The target is an archaeal ArnR1-like winged helix-turn-helix domain-containing protein.

Target sequence: MKRRPNVLIMMELLELVIREPRGPTRLAQAANLNYQRCDEFIRMLSERGLIARDVREGHETYAATPKGVSLFMRWAEIFEELHLS

Starting binder sequence: LSASEISALIRLYPLIVEMALLLGPPALLEEEEEEEEEEEEEEDEETRRTKAEAVAAKYLSEFARIVIARNA

The two are predicted to dock like this:
């Protein structure tokens, strides 16, 4: 059984919400995570100020904060230079 | 390894250290959810940083192996 390292999961979640704000269900599905585990990652990222919850007309979504975007861009630049995509 | 790849790996380490310090070193470990018993309840800053550096070293080694293997 192959497991993704948590660092990769967290960066994938950041990338997904940078592309577009997402609700928790769509985020879990896009990242191929069960809902409970995805909710744990969302909580960790939100508590540290990397993502923010936005609720409009009953729709809960998460979007990256400036801190989260900055962290992801540093990661992505390094990964692109390593050709790890 | 190219000079660009070496430079990127050098920058990757401190970035992962920063991430581990921000999120907590156990949070960056693999999907193993247990590990609570091997740590003390309270950590001073030096112990927390040492753990973050160990996590970063582990990830750096894994990513470097992938890059080296691709160049083989």

All structures and outcomes are computed predictions, and none is confirmed by experiment.

## Candidate 1

The starting binder, the first template, receives three mutations: leucine 15 to valine, glutamate 31 to glutamine and phenylalanine 63 to tryptophan. The leucine rests against target Arg74 and Trp75, the glutamate pairs with target Arg3, and the phenylalanine sits among target Leu8, Trp75, Phe79 and Leu84.

With these installed, the binder is predicted to be far inferior. It cannot be placed reliably on the target. Crowding by the larger ring, reduced hydrophobic contact and the lost charge are all possible causes.

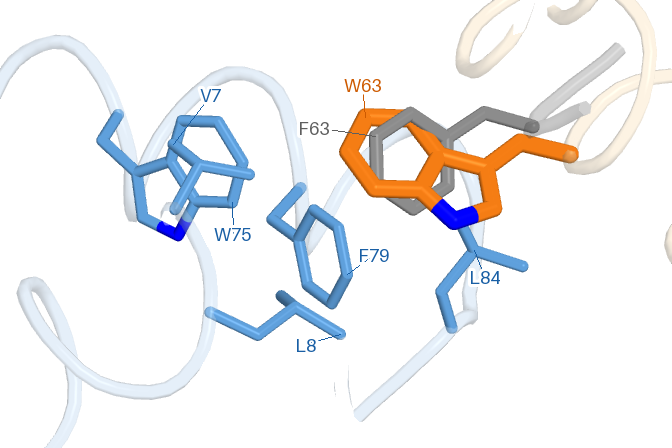
Phenylalanine 63 to tryptophan, with the old side chain gray, the new one orange, and target Val7, Leu8, Trp75, Phe79 and Leu84 blue. Throughout, dashed lines are the polar contacts of just the one model drawn; the text goes by what most predictions agree on, which may be fewer bonds.

## Candidate 2

The mutations are glutamate 5 to threonine, leucine 29 to lysine, glutamate 43 to leucine and glutamate 53 to arginine. Binder Glu5 lies against target Leu82, and the backbone at position 29 hydrogen-bonds to target Asn6. The other two have no lasting contact.

Predicted binding goes down. The threonine only grazes target Leu82, while the binder's loop gains bonds to target Asn6 and Arg3. Packing against target Ile78, Lys67 and Arg48 is lost elsewhere and may outweigh those gains.

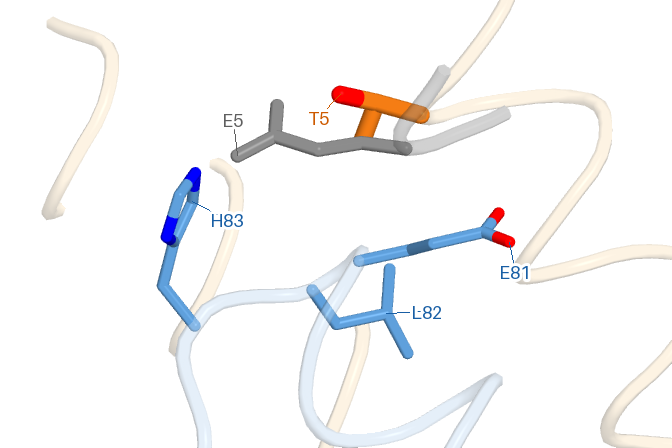
Glutamate 5 to threonine, beside target Glu81, Leu82 and His83.

## Candidate 3

The binder's first helix takes serine 4 to alanine, isoleucine 10 to arginine and proline 14 to asparagine. The serine brushes target Glu81, and the others make no consistent contact.

After these mutations, the binder is predicted to bind more tightly, and it becomes the template. None of the new residues engages the target, but binder Leu12 now reaches target Phe79. Removing a mid-helix proline may let the helix seat better, although that mutation is not tested alone.

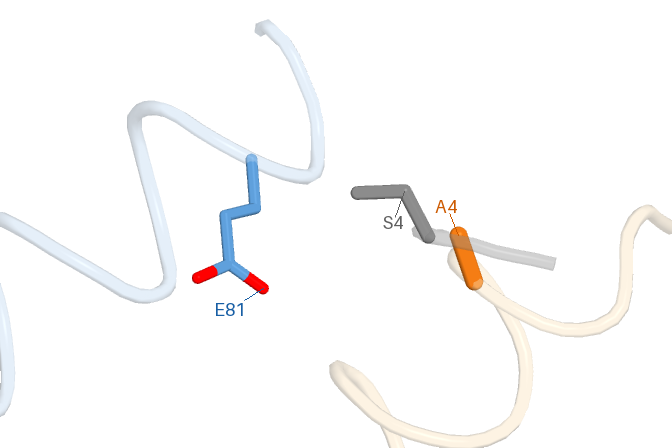
Serine 4 to alanine, with target Glu81.

## Candidate 4

This candidate combines glutamate 18 to aspartate, leucine 28 to isoleucine and glutamate 30 to lysine. Binder Glu18 forms a salt bridge with target Arg74. In the loop, Leu28 contacts target Val7 and Met10, and Glu30 skims target Arg3 through Asn6 and Arg37.

With these in place, the binder is expected to prove inferior. The salt bridge survives and the lysine backbone bonds to target Asn6, but the isoleucine loses target Val7. Other contacts with target Asn6, Val7 and Trp75 also disappear, suggesting a shifted fit.

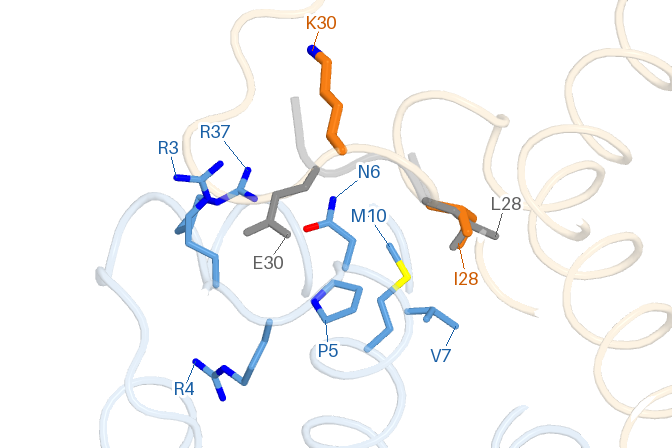
Leucine 28 to isoleucine and glutamate 30 to lysine, near target Arg3, Asn6, Val7, Met10 and Arg37.

## Candidate 5

The mutations are methionine 19 to isoleucine, tyrosine 59 to lysine and glutamate 62 to methionine. Binder Met19 nestles against target Val7, Met11 and Leu71. On the second helix, the tyrosine covers target Pro5 and Val7 and bonds to the latter's backbone, while the glutamate grazes Pro5.

Modelled binding drops sharply, and no dependable complex emerges. A branched isoleucine may fit poorly where flexible methionine lay, and lysine probably cannot replace an aromatic ring on a nonpolar surface.

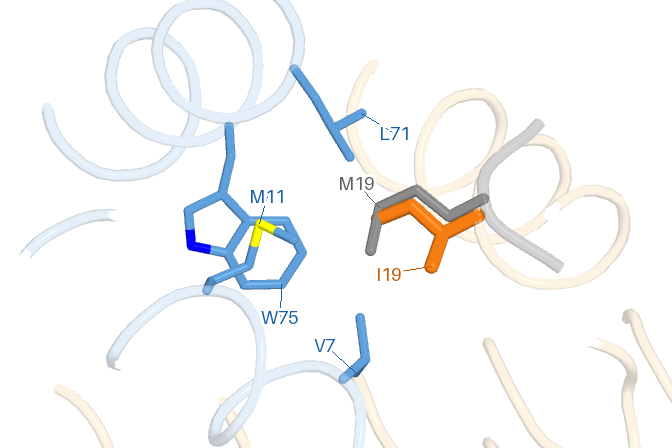
Methionine 19 to isoleucine, among target Val7, Met11, Leu71 and Trp75.

## Candidate 6

The only mutation is glutamate 30 to aspartate, at the loop position that lightly touches target Arg3 through Asn6 and Arg37.

After this mutation, the binder is expected to bind more tightly, and it replaces the template. The aspartate hydrogen-bonds to the backbone of target Asn6, although contacts with target Ile78 and Leu82 are lost elsewhere. The shorter side chain probably holds its carboxylate at a better distance for that bond while keeping a negative charge near the target's arginines.

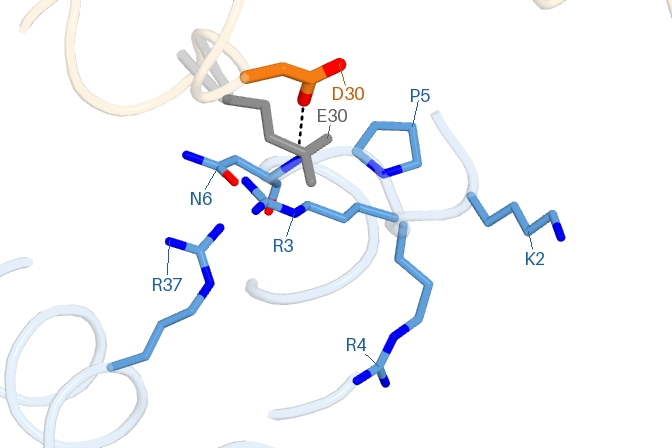
Glutamate 30 to aspartate, with target Lys2 through Asn6 and Arg37.

## Candidate 7

Glutamate 32 to glycine alters a loop residue with no lasting target contact.

With glycine installed, the binder is predicted to be equivalent, and the template stands. The glycine makes no steady contact either, so this side chain appears dispensable.

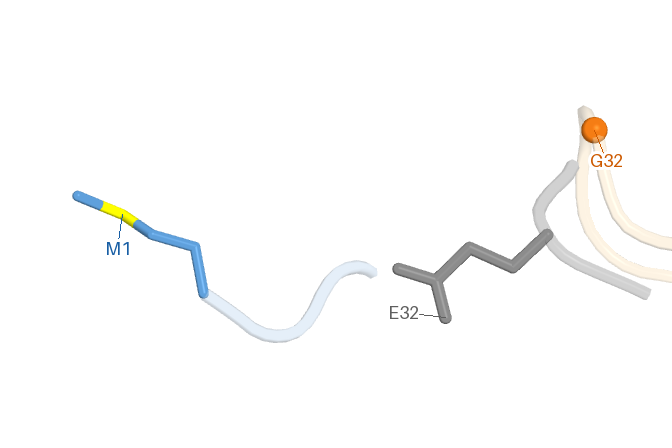
Glutamate 32 to glycine, with target Met1.

## Candidate 8

The first helix takes leucine 12 to serine, leucine 15 to alanine and leucine 22 to tyrosine. The first leucine contacts target Trp75, Ile78 and Phe79, and the second target Leu71, Arg74 and Trp75. The third lies against target Arg48, Leu50 and Lys67, with a backbone bond to Arg48.

Computed binding falls steeply, leaving the binder's placement uncertain. The two smaller residues probably strip hydrophobic cover from target Trp75, and the tyrosine may be too bulky.

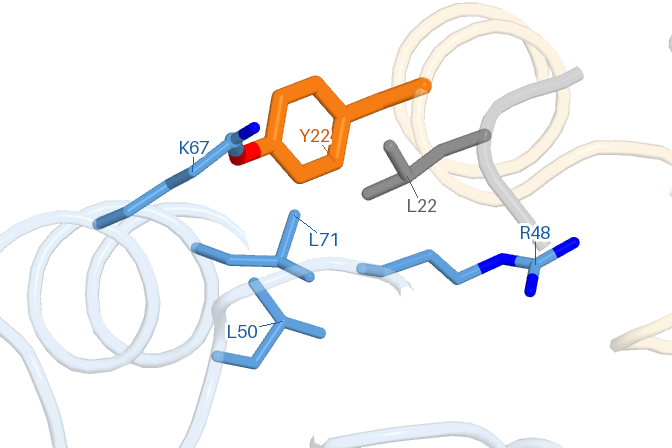
Leucine 22 to tyrosine, beside target Arg48, Leu50, Lys67 and Leu71.

## Candidate 9

The mutations are glutamate 5 to aspartate, leucine 22 to glycine and leucine 28 to isoleucine. The original residues touch, respectively, target Leu82, the patch around target Arg48, and target Val7 and Met10.

After these mutations, the binder is predicted to bind much more loosely. The aspartate and glycine hardly reach the target. The isoleucine moves to target Met44 and bonds through its backbone to Asn6, while binder Ala27 and Leu29 lose their bonds to that residue. Lost packing at position 22 and a displaced loop plausibly both contribute.

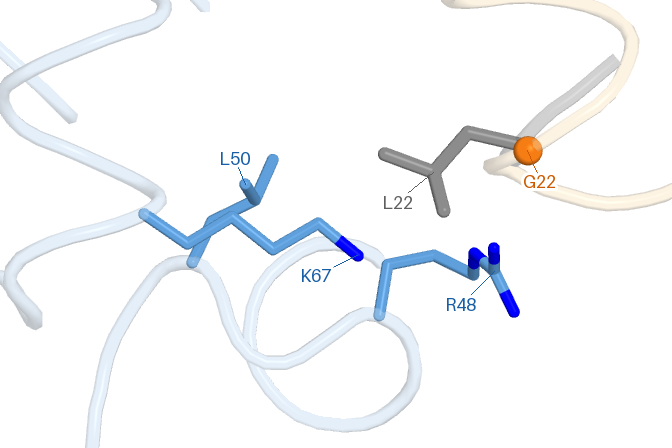
Leucine 22 to glycine, with target Arg48, Leu50 and Lys67.

## Candidate 10

This candidate carries proline 25 to valine, glutamate 32 to glycine, glutamate 62 to methionine and arginine 70 to asparagine. Only the arginine has a steady contact, a hydrogen bond to the backbone of target His83.

With these installed, the binder is predicted to be superior, and all four enter the template. The methionine settles against target Met1 and Pro5, binder Phe63 gains target Val7, and the asparagine only brushes target His83 and Leu84. The wider nonpolar contact may more than repay the lost bond, though no mutation can be credited alone.

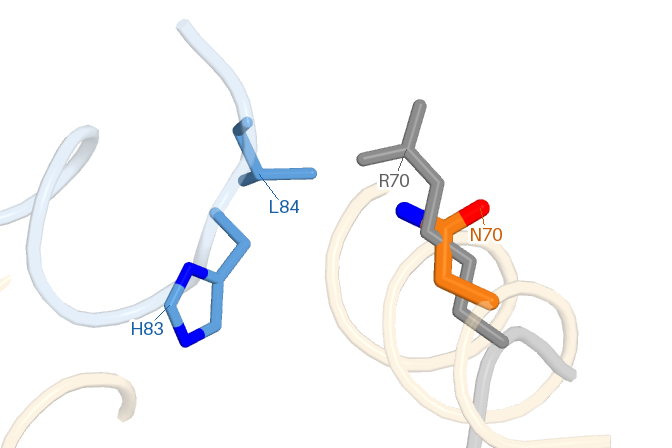
Arginine 70 to asparagine, near target His83 and Leu84.

## Candidate 11

The mutations are glutamate 5 to threonine, lysine 51 to arginine and alanine 72 to glutamine. Only the glutamate engages the target, at Leu82.

Predicted binding stays put, and the template is kept. Contact at position 5 becomes faint and the other positions gain none, suggesting that these changes are peripheral.

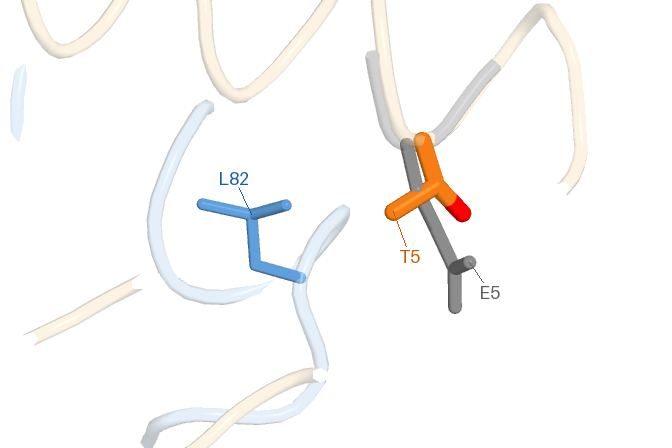
Glutamate 5 to threonine, beside target Leu82.

## Candidate 12

Leucine 23 to glutamine changes a residue at the end of the first helix that lies against target Met10 and Arg48.

After this mutation, the binder is expected to bind more loosely. The glutamine keeps Arg48 but loses Met10, while binder Leu15 gains target Leu71. A polar amide is probably a poor partner for the target's nonpolar methionine.

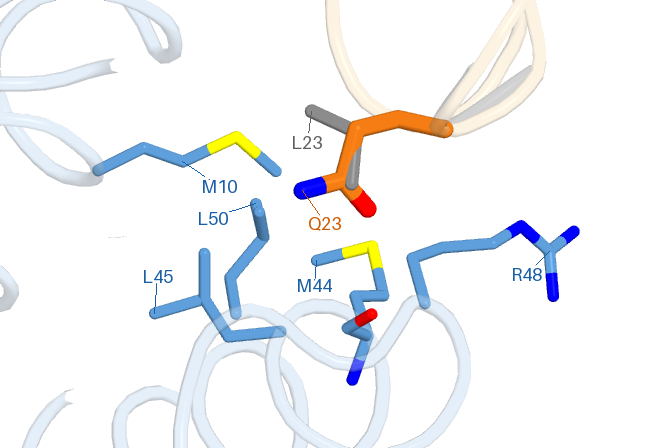
Leucine 23 to glutamine, among target Met10, Met44, Leu45, Arg48 and Leu50.

## Candidate 13

Glutamate 33 to aspartate shortens a loop residue with no consistent target contact.

With aspartate in place, the binder is expected to prove equivalent, and the mutation is not retained. The charge is preserved and no contact forms, which probably explains the result.

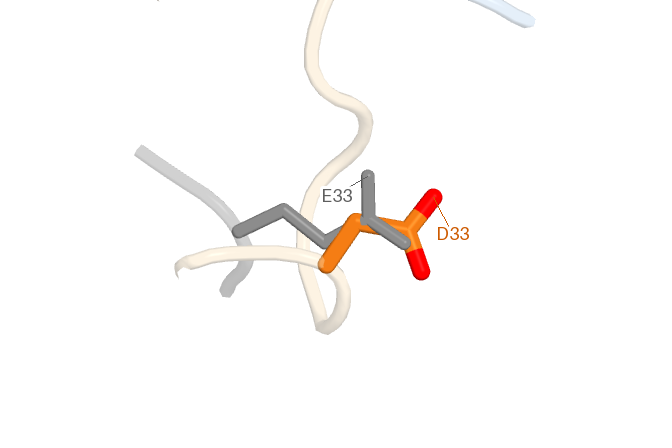
Glutamate 33 to aspartate, with no target residue near enough to draw.

## Candidate 14

Glutamate 5 to threonine now appears alone, at the position adjoining target Leu82.

Modelled binding holds level, and the template is unchanged. The threonine scarcely reaches Leu82, which binder Ala8, Leu9 and Val67 presumably cover well enough. This suggests that the decline in candidate 2 involves its other mutations.

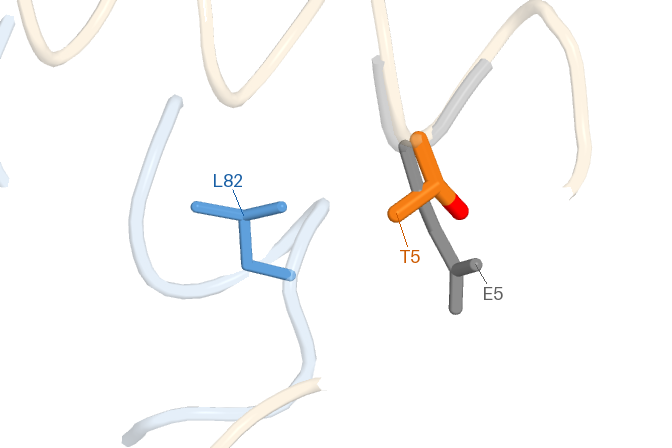
Glutamate 5 to threonine, shown with target Leu82.

## Candidate 15

The mutations are alanine 8 to methionine, glutamate 31 to aspartate and phenylalanine 63 to glutamine. The alanine touches target Leu82, the glutamate pairs with target Arg3 and Arg37, and the phenylalanine contacts target Val7, Leu8, Trp75 and Phe79.

After these mutations, the binder is predicted to bind far more loosely, and its bound position is unresolved. Replacing an aromatic ring with an amide in a hydrophobic cluster is a plausible cause, but crowding at position 8 or shorter reach at 31 could contribute.

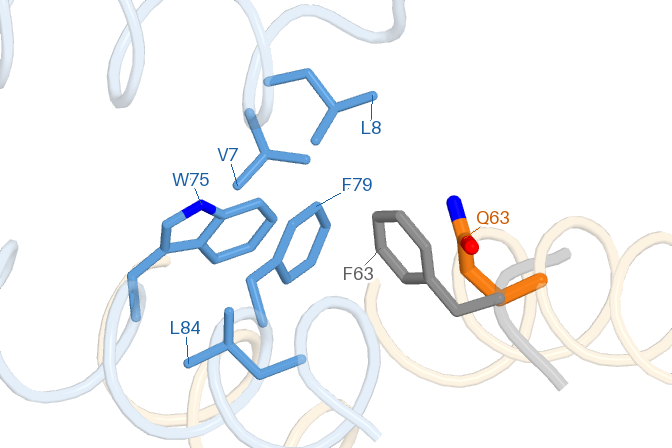
Phenylalanine 63 to glutamine, among target Val7, Leu8, Trp75, Phe79 and Leu84.

## Candidate 16

This candidate combines leucine 29 to lysine, leucine 60 to isoleucine and isoleucine 66 to glutamine. The backbone at position 29 bonds to target Asn6, position 60 has no steady contact, and position 66 rests on target Leu84.

With these installed, the binder is predicted to be equivalent, so the template stands. The bond to Asn6 persists, presumably because it needs only the binder's backbone. Fainter contact with Leu84 and lost packing between binder Arg11 and target Ile78 appear tolerable.

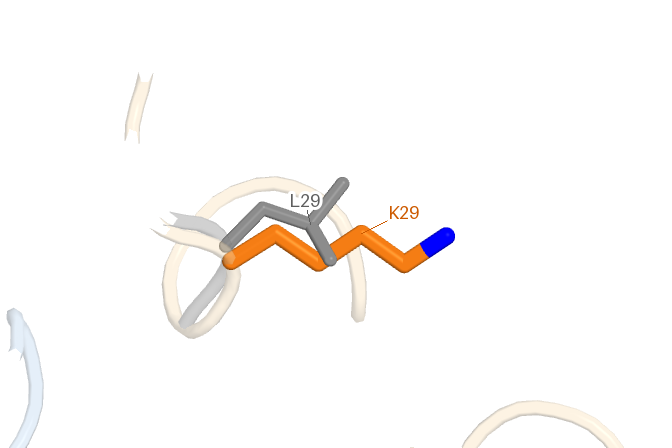
Leucine 29 to lysine, with no target residue close enough to show.

## Final design

Candidate 10 is the best design, predicted to bind far better than the start. It carries the mutations of candidates 3, 6 and 10.

Final binder sequence: LSAAEISALRRLYNLIVEMALLLGVPALLDEGEEEEEEEEEEEDEETRRTKAEAVAAKYLSMFARIVIANNA

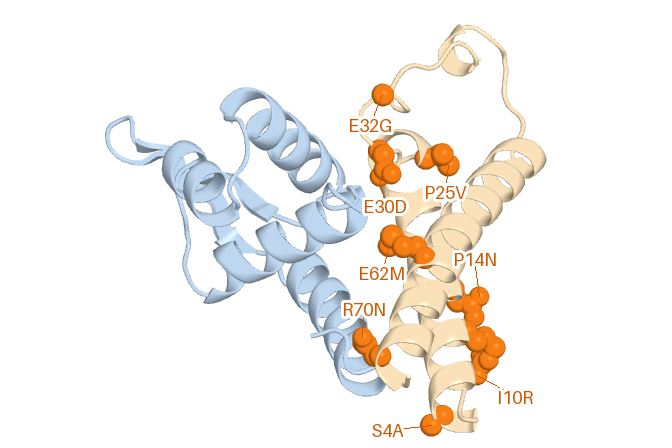
The final complex, with the target pale blue, the binder pale orange and side chains that differ from the start as orange spheres.

The predictions favor a hydrophobic face built from both binder helices. Leu12, Leu15, Ile16, Met19 and Phe63 surround target Trp75, Leu22 and Leu23 cover the area around target Arg48, and Tyr59 and Met62 meet target Pro5. Only Leu23 is tested alone, so support for the others rests on contacts and combined mutations.

Around this face, the favored design pairs binder Arg11 with target Glu81, Glu18 with target Arg74, and Glu31 with target Arg3 and Arg37. Its loop sets Leu28 against target Val7 and Met10, and holds target Asn6 through backbone bonds and a short acidic side chain at position 30. The first helix may also benefit from having no proline at position 14.

The predictions argue against polar or very small residues on the hydrophobic face and, less certainly, against larger rings at positions 22 and 63 or beta-branched residues at 15, 19 and 28.